The binder covered a surface of helices, strands and loops on a plasmid stabilization protein from the DPANN group, where tyrosines lay among charged and polar side chains. The target sequence, which may be a single domain of that protein, was: MFFGKEVRILLKDKAKESYLELKKRKDGEAKSILNSIERIKTILKDNPQYGDPIPKRLIPKEFIKQGIQNLYRVELSNYWRMIYTIEGNKIEIFLFVLNIVDHKEYNKLFGYN

The starting design was a helical minibinder of 79 residues: SKAREREIRRPRRFVLKNFARLVKRLGDNKAMIRQTIAQKKGDLADNEKLEKNREGDLLQTRDSIKALRYMIRVLEAKL

All structures and outcomes here were computed rather than measured, with effects on binding judged from predicted complexes.

At the start, binder helix 1 ran from target Y79 and H103 across to Y50 and D52. Binder helix 2 followed the target helix bearing S32, S36, R39 and I43, and also reached target Y50, S77 and N78. Each trial was made on the running best and compared with it. Edits always refer to binder residues.

## Trial 1: V15A and A67S

Carrying V15A and A67S, the binder was predicted to interact with the target more strongly than the starting design did. In helix 1, V15 had rested against target E75 and Y79. The smaller alanine kept only Y79, while binder N18 gained packing against target E75, perhaps because it had more room. Position 67 in helix 3 had no steady contact before or after, but neither edit was tested alone. Both were carried forward.

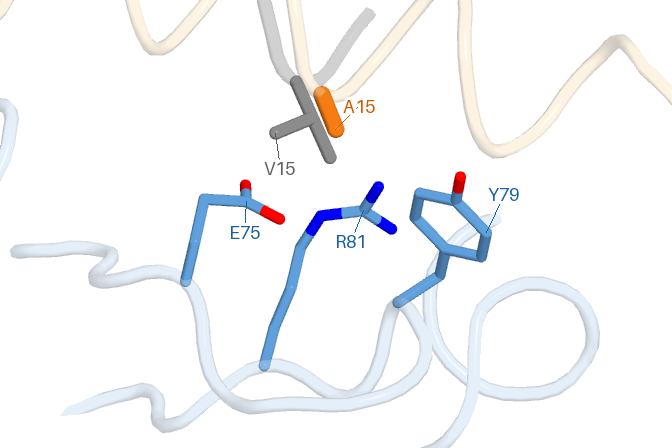
V15A beside target E75, Y79 and R81, with the old side chain in gray, the new one in orange and target residues in blue. In every panel, a dashed line is a polar contact in that particular model; a bond that most other predictions lack is treated as absent in the text.

## Trial 2: F14L and M32Y

The F14L and M32Y variant was dropped, as it was predicted to bind worse. F14 in helix 1 had packed against target R81, H103 and Y106, whereas leucine only grazed the first two. M32 in helix 2 had lain against target N47 and Y50, and tyrosine retained only N47. Either loss of packing could have contributed.

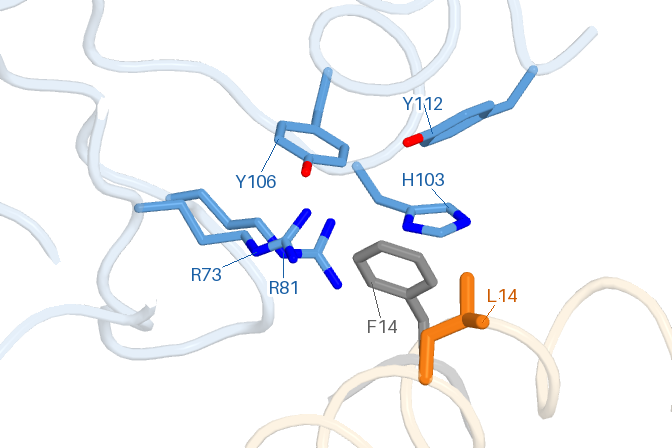
F14L among target R73, R81, H103, Y106 and Y112.

## Trial 3: S1D

S1D was predicted to be affinity-neutral. Neither serine nor aspartate made steady contact with the target from the binder's N-terminus, so the added negative charge presumably had no partner. Serine stayed.

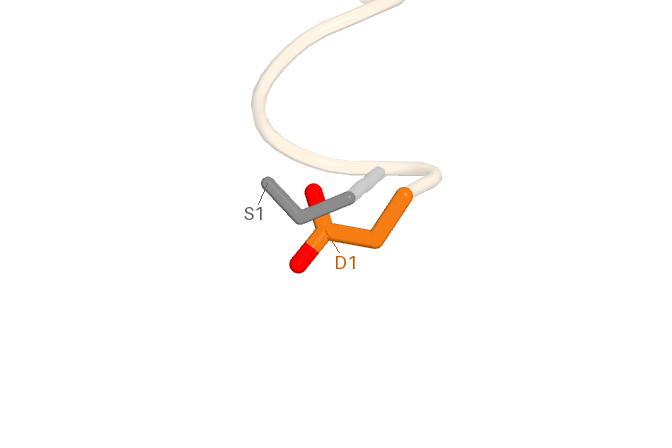
S1D, with no target residue near enough to be drawn.

## Trial 4: D28N

With D28N, modelled binding was likely equal to that of the running best. The edit removed a charge from a binder loop while keeping nearly the same shape. Neither residue engaged the target steadily, and the edit was not kept.

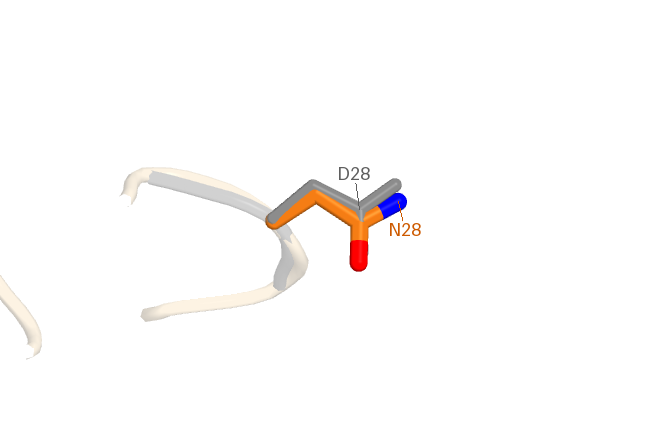
D28N, with no target residue within drawing distance.

## Trial 5: R25I

The binder was altered by R25I, and its predicted grip was greatly loosened. From helix 1, R25 had hydrogen-bonded to the backbone of target Y50 and G51, and had both packed against target D52 and formed a salt bridge with it. The variant could not be placed confidently on the target. Isoleucine has neither the charge nor the side-chain hydrogen-bond donors of arginine, which probably explained the loss. R25 stayed.

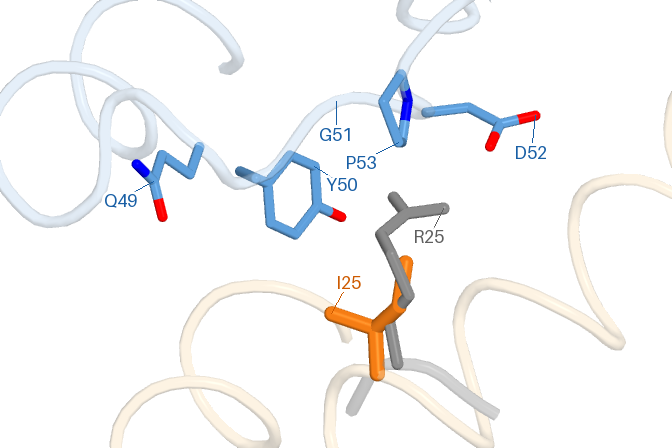
R25I beside target Q49, Y50, G51, D52 and P53.

## Trial 6: L22V

Carrying L22V, the binder formed a weaker predicted interaction than the running best. L22 in helix 1 had leaned on target Y50, while valine made no steady contact, apparently being too short. Packing also disappeared between binder N18 and target E75, binder R25 and target D52, and binder M32 and target N47. This suggested that the leucine, which was retained, helped seat the surrounding interface.

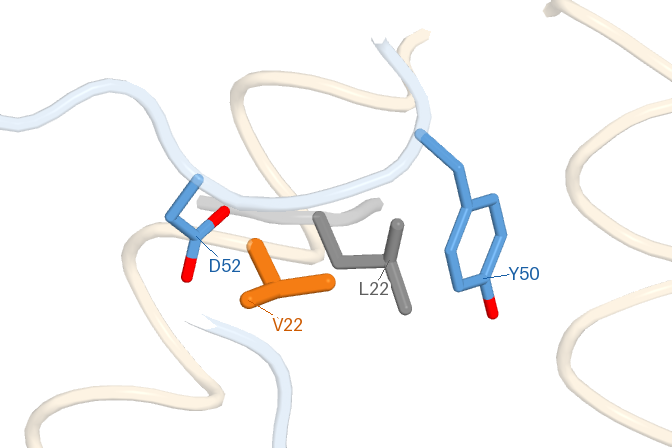
L22V near target Y50 and D52.

## Trial 7: G42D

The G42D variant was dropped, with far worse predicted binding. G42 in helix 2 had only brushed target R39, and the variant had no reliable bound arrangement. An aspartate near an arginine might seem to offer a salt bridge, but binder D43 and D46 already paired with that arginine. The new side chain may have crowded the closely approaching helices or concentrated too much negative charge.

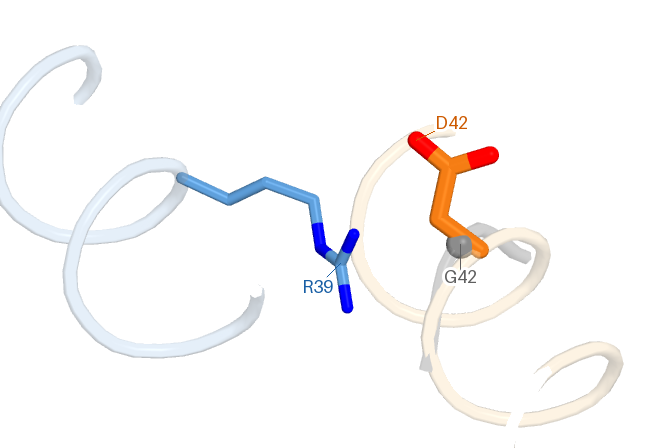
G42D next to target R39.

## Trial 8: L26I and M32G

With L26I and M32G, computed binding was likely worse than that of the running best. L26 in helix 1 had lightly touched target Y50, and M32 had packed against target N47 and Y50. The variant's placement was uncertain, leaving its contacts unknown. Glycine removes side-chain packing and tends to destabilize helices, but the branching of isoleucine could also have mattered. Neither edit was kept.

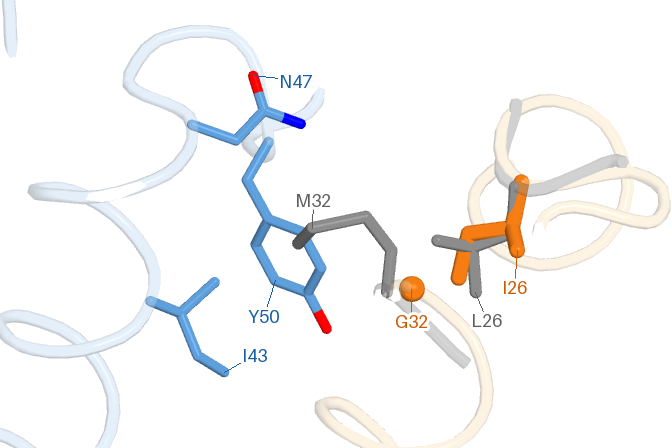
M32G and L26I with target I43, N47 and Y50.

## Trial 9: M32Q and D43N

The binder was altered by M32Q and D43N, which sharply loosened its predicted grip. D43 in helix 2 had formed a salt bridge with target R39, hydrogen-bonded to target S36 and rested against target S77. Asparagine lacks the charge for that bridge, and glutamine is more polar than the methionine that had met target N47 and Y50. No dependable complex emerged, and the two effects could not be separated. Both edits were discarded.

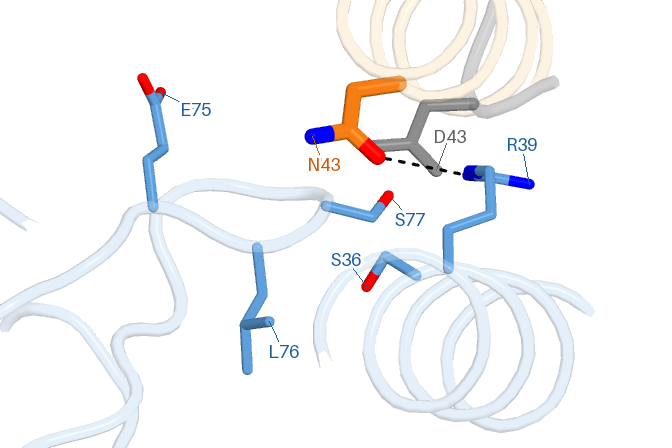
D43N among target S36, R39, E75, L76 and S77.

## Trial 10: Q39S and N47D

Carrying Q39S and N47D, the binder was predicted to interact far more weakly than the running best. In helix 2, binder Q39 had stretched across target R39, I40 and I43, and binder N47 had hydrogen-bonded to target S77 and N78. The variant found no convincing position and was set aside. Serine's short reach or aspartate's lack of a side-chain donor could each have been responsible.

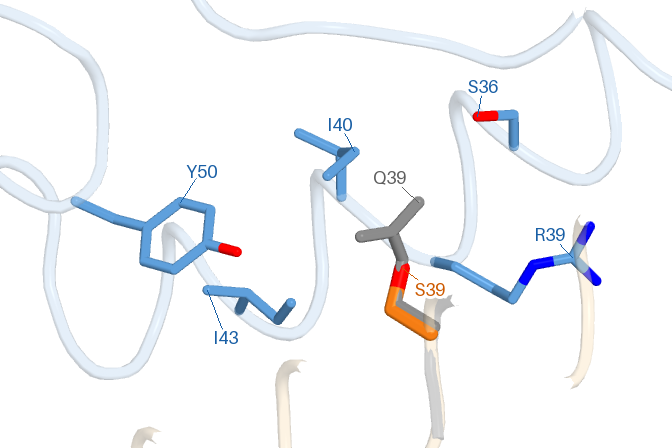
Q39S with target S36, R39, I40, I43 and Y50.

## Trial 11: A15Y and R21Y

The A15Y and R21Y variant was dropped, being expected to bind far worse. A15 had sat against target Y79. R21, also in helix 1, had packed and formed a salt bridge with target D52, although it lay near the like charge of target R73. With no trustworthy placement for the variant, crowding at position 15 was a plausible cause, but the second tyrosine could also have interfered.

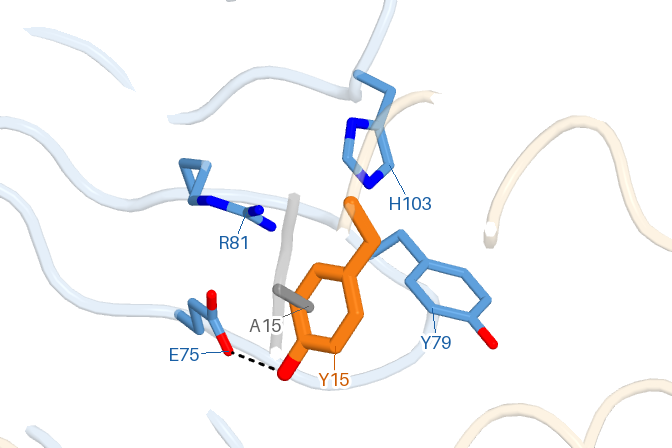
A15Y beside target E75, Y79, R81 and H103.

## Trial 12: L22Y

With L22Y, modelled binding was likely far worse than that of the running best. Leucine had packed against target Y50, whereas the tyrosine variant could not be positioned with confidence. Taken with L22V, this suggested a closely fitted site where valine was too short and tyrosine too bulky or polar. L22 stayed.

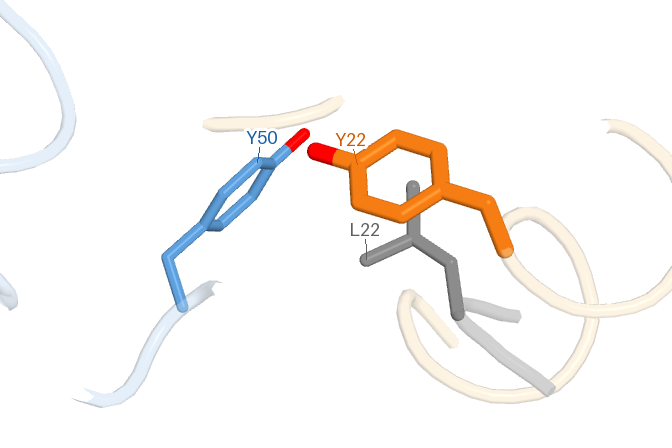
L22Y near target Y50, with the variant laid onto the earlier design's pose.

## Trial 13: F14D and T36Q

The binder was altered by F14D and T36Q, and its predicted grip stayed about as it was. D14 touched and hydrogen-bonded to target H103 but gave up the ring's packing against target R81 and Y106. In helix 2, Q36 preserved threonine's hydrogen bond to target Y50 and added packing there.

Binder Q35 gained a hydrogen bond to target N47 and contact with target Y50, to which binder Q39 also now hydrogen-bonded. Meanwhile, binder N18 lost packing with target E75, binder L22 lost target Y50, and binder R21 lost its salt bridge. Gains along helix 2 may have offset losses along helix 1. Neither edit was carried forward.

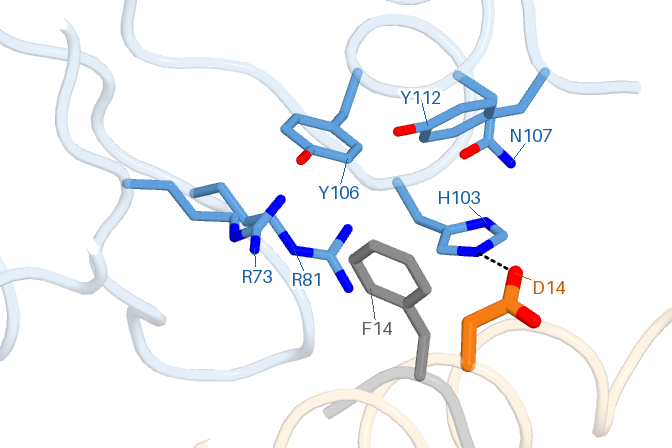
F14D among target R73, R81, H103, Y106, N107 and Y112.

## Trial 14: P11M

Carrying P11M, the binder formed a far stronger predicted interaction than the running best. Methionine in helix 1 packed against target Y79 and H103, as proline had. Elsewhere, hydrogen bonds appeared between the binder's G42 backbone and target R39, binder E55 and the target G28 backbone, and binder Q60 and the target N78 backbone. The salt bridge from binder R54 to target E29 was lost.

Proline lacks the backbone donor that a regular helix uses, so a flexible, helix-friendly methionine may have let the whole binder settle better. P11M was carried forward.

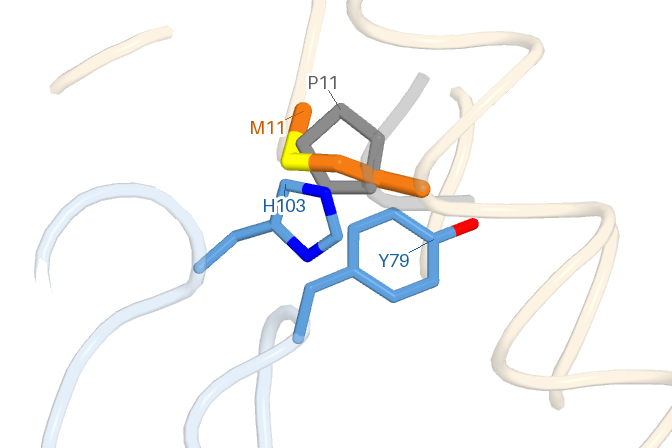
P11M beside target Y79 and H103.

## Trial 15: F14D

The F14D variant brought no clear gain or loss in predicted binding. In the new running best, F14 had packed against target R73, R81 and Y106, while aspartate only skimmed target R81 and H103. The contacts did not explain this tolerance, although attraction to the nearby arginines may have compensated for lost packing. F14 stayed.

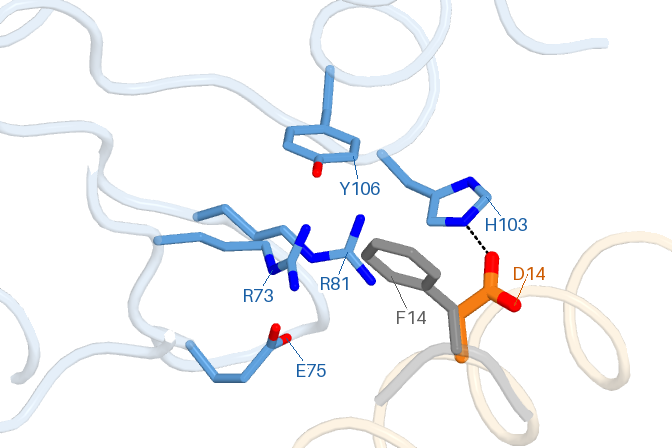
F14D with target R73, E75, R81, H103 and Y106.

## Trial 16: R21I and Q35M

Together, R21I and Q35M were predicted to be affinity-neutral. Isoleucine barely reached target D52 and R73, removing both the salt bridge to the former and a probable repulsion from the latter. In helix 2, Q35M exchanged a hydrogen bond to target D46 for packing against target I43 and D46. These trades may have balanced, and neither edit was kept.

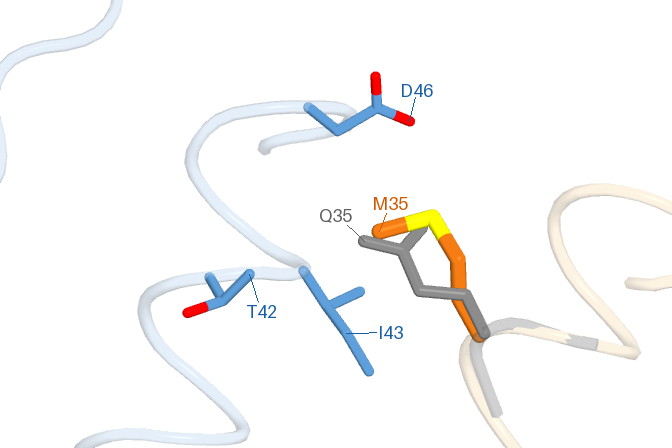
Q35M beside target T42, I43 and D46.

## Trial 17: E55A

With E55A, computed binding was likely equal to that of the running best. This binder loop position lost its hydrogen bond to the target G28 backbone and had no steady contact left, while binder S64 gained packing against target Y79. The bond may have been worth little, or the new contact may have made up for it. E55 stayed.

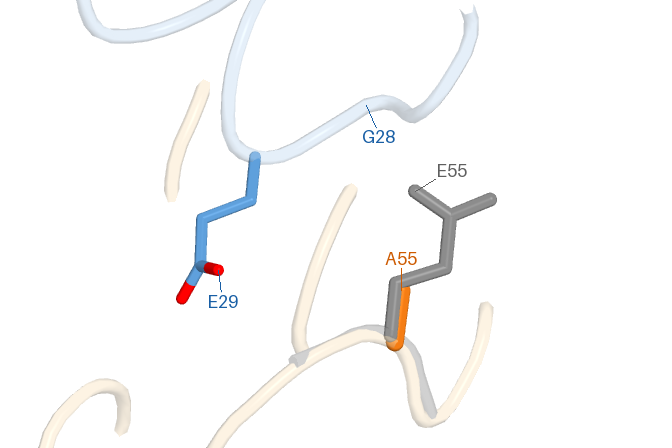
E55A near target G28 and E29.

## The overall best design

The best design came from trial 14 and carried P11M, V15A and A67S. It was predicted to bind far better than the start, with a confidently modelled interface. Its sequence was: SKAREREIRRMRRFALKNFARLVKRLGDNKAMIRQTIAQKKGDLADNEKLEKNREGDLLQTRDSIKSLRYMIRVLEAKL

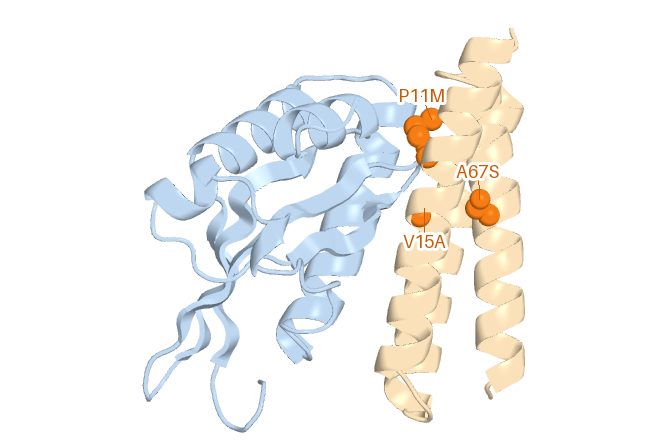
The whole final complex, with the target in pale blue, the binder in pale orange and the side chains of P11M, V15A and A67S as orange spheres.

## What this target wanted from a binder

On binder helix 1, the predictions favored methionine over proline at position 11, against target Y79 and H103. They also favored leucine at 22 against target Y50, and arginine at 25 to reach target D52 and the adjoining backbone. Single edits supported each of these choices. A small residue at 15 appeared to suit the site, though only paired edits tested it.

On helix 2, the predictions favored glycine over aspartate at 42. Paired edits pointed, less certainly, to keeping methionine at 32 near target Y50, glutamine at 39 along the target helix, an acid at 43 for target R39, and an amide at 47 for target S77 and N78. In helix 3, the polar binder residues Q60, T61, D63, S64 and S67 met target N78 or Y79 in the final model, but their individual worth was untested.

The substitutions tried at binder positions 1, 28 and 55 made little predicted difference, as did aspartate at 14, and the R21 salt bridge was dispensable in some combinations. The predictions favored avoiding valine or tyrosine at 22, a nonpolar replacement for R25 and an acid at 42, and probably also added bulk at 15 or the loss of helix 2's polar contacts around target R39 and S77.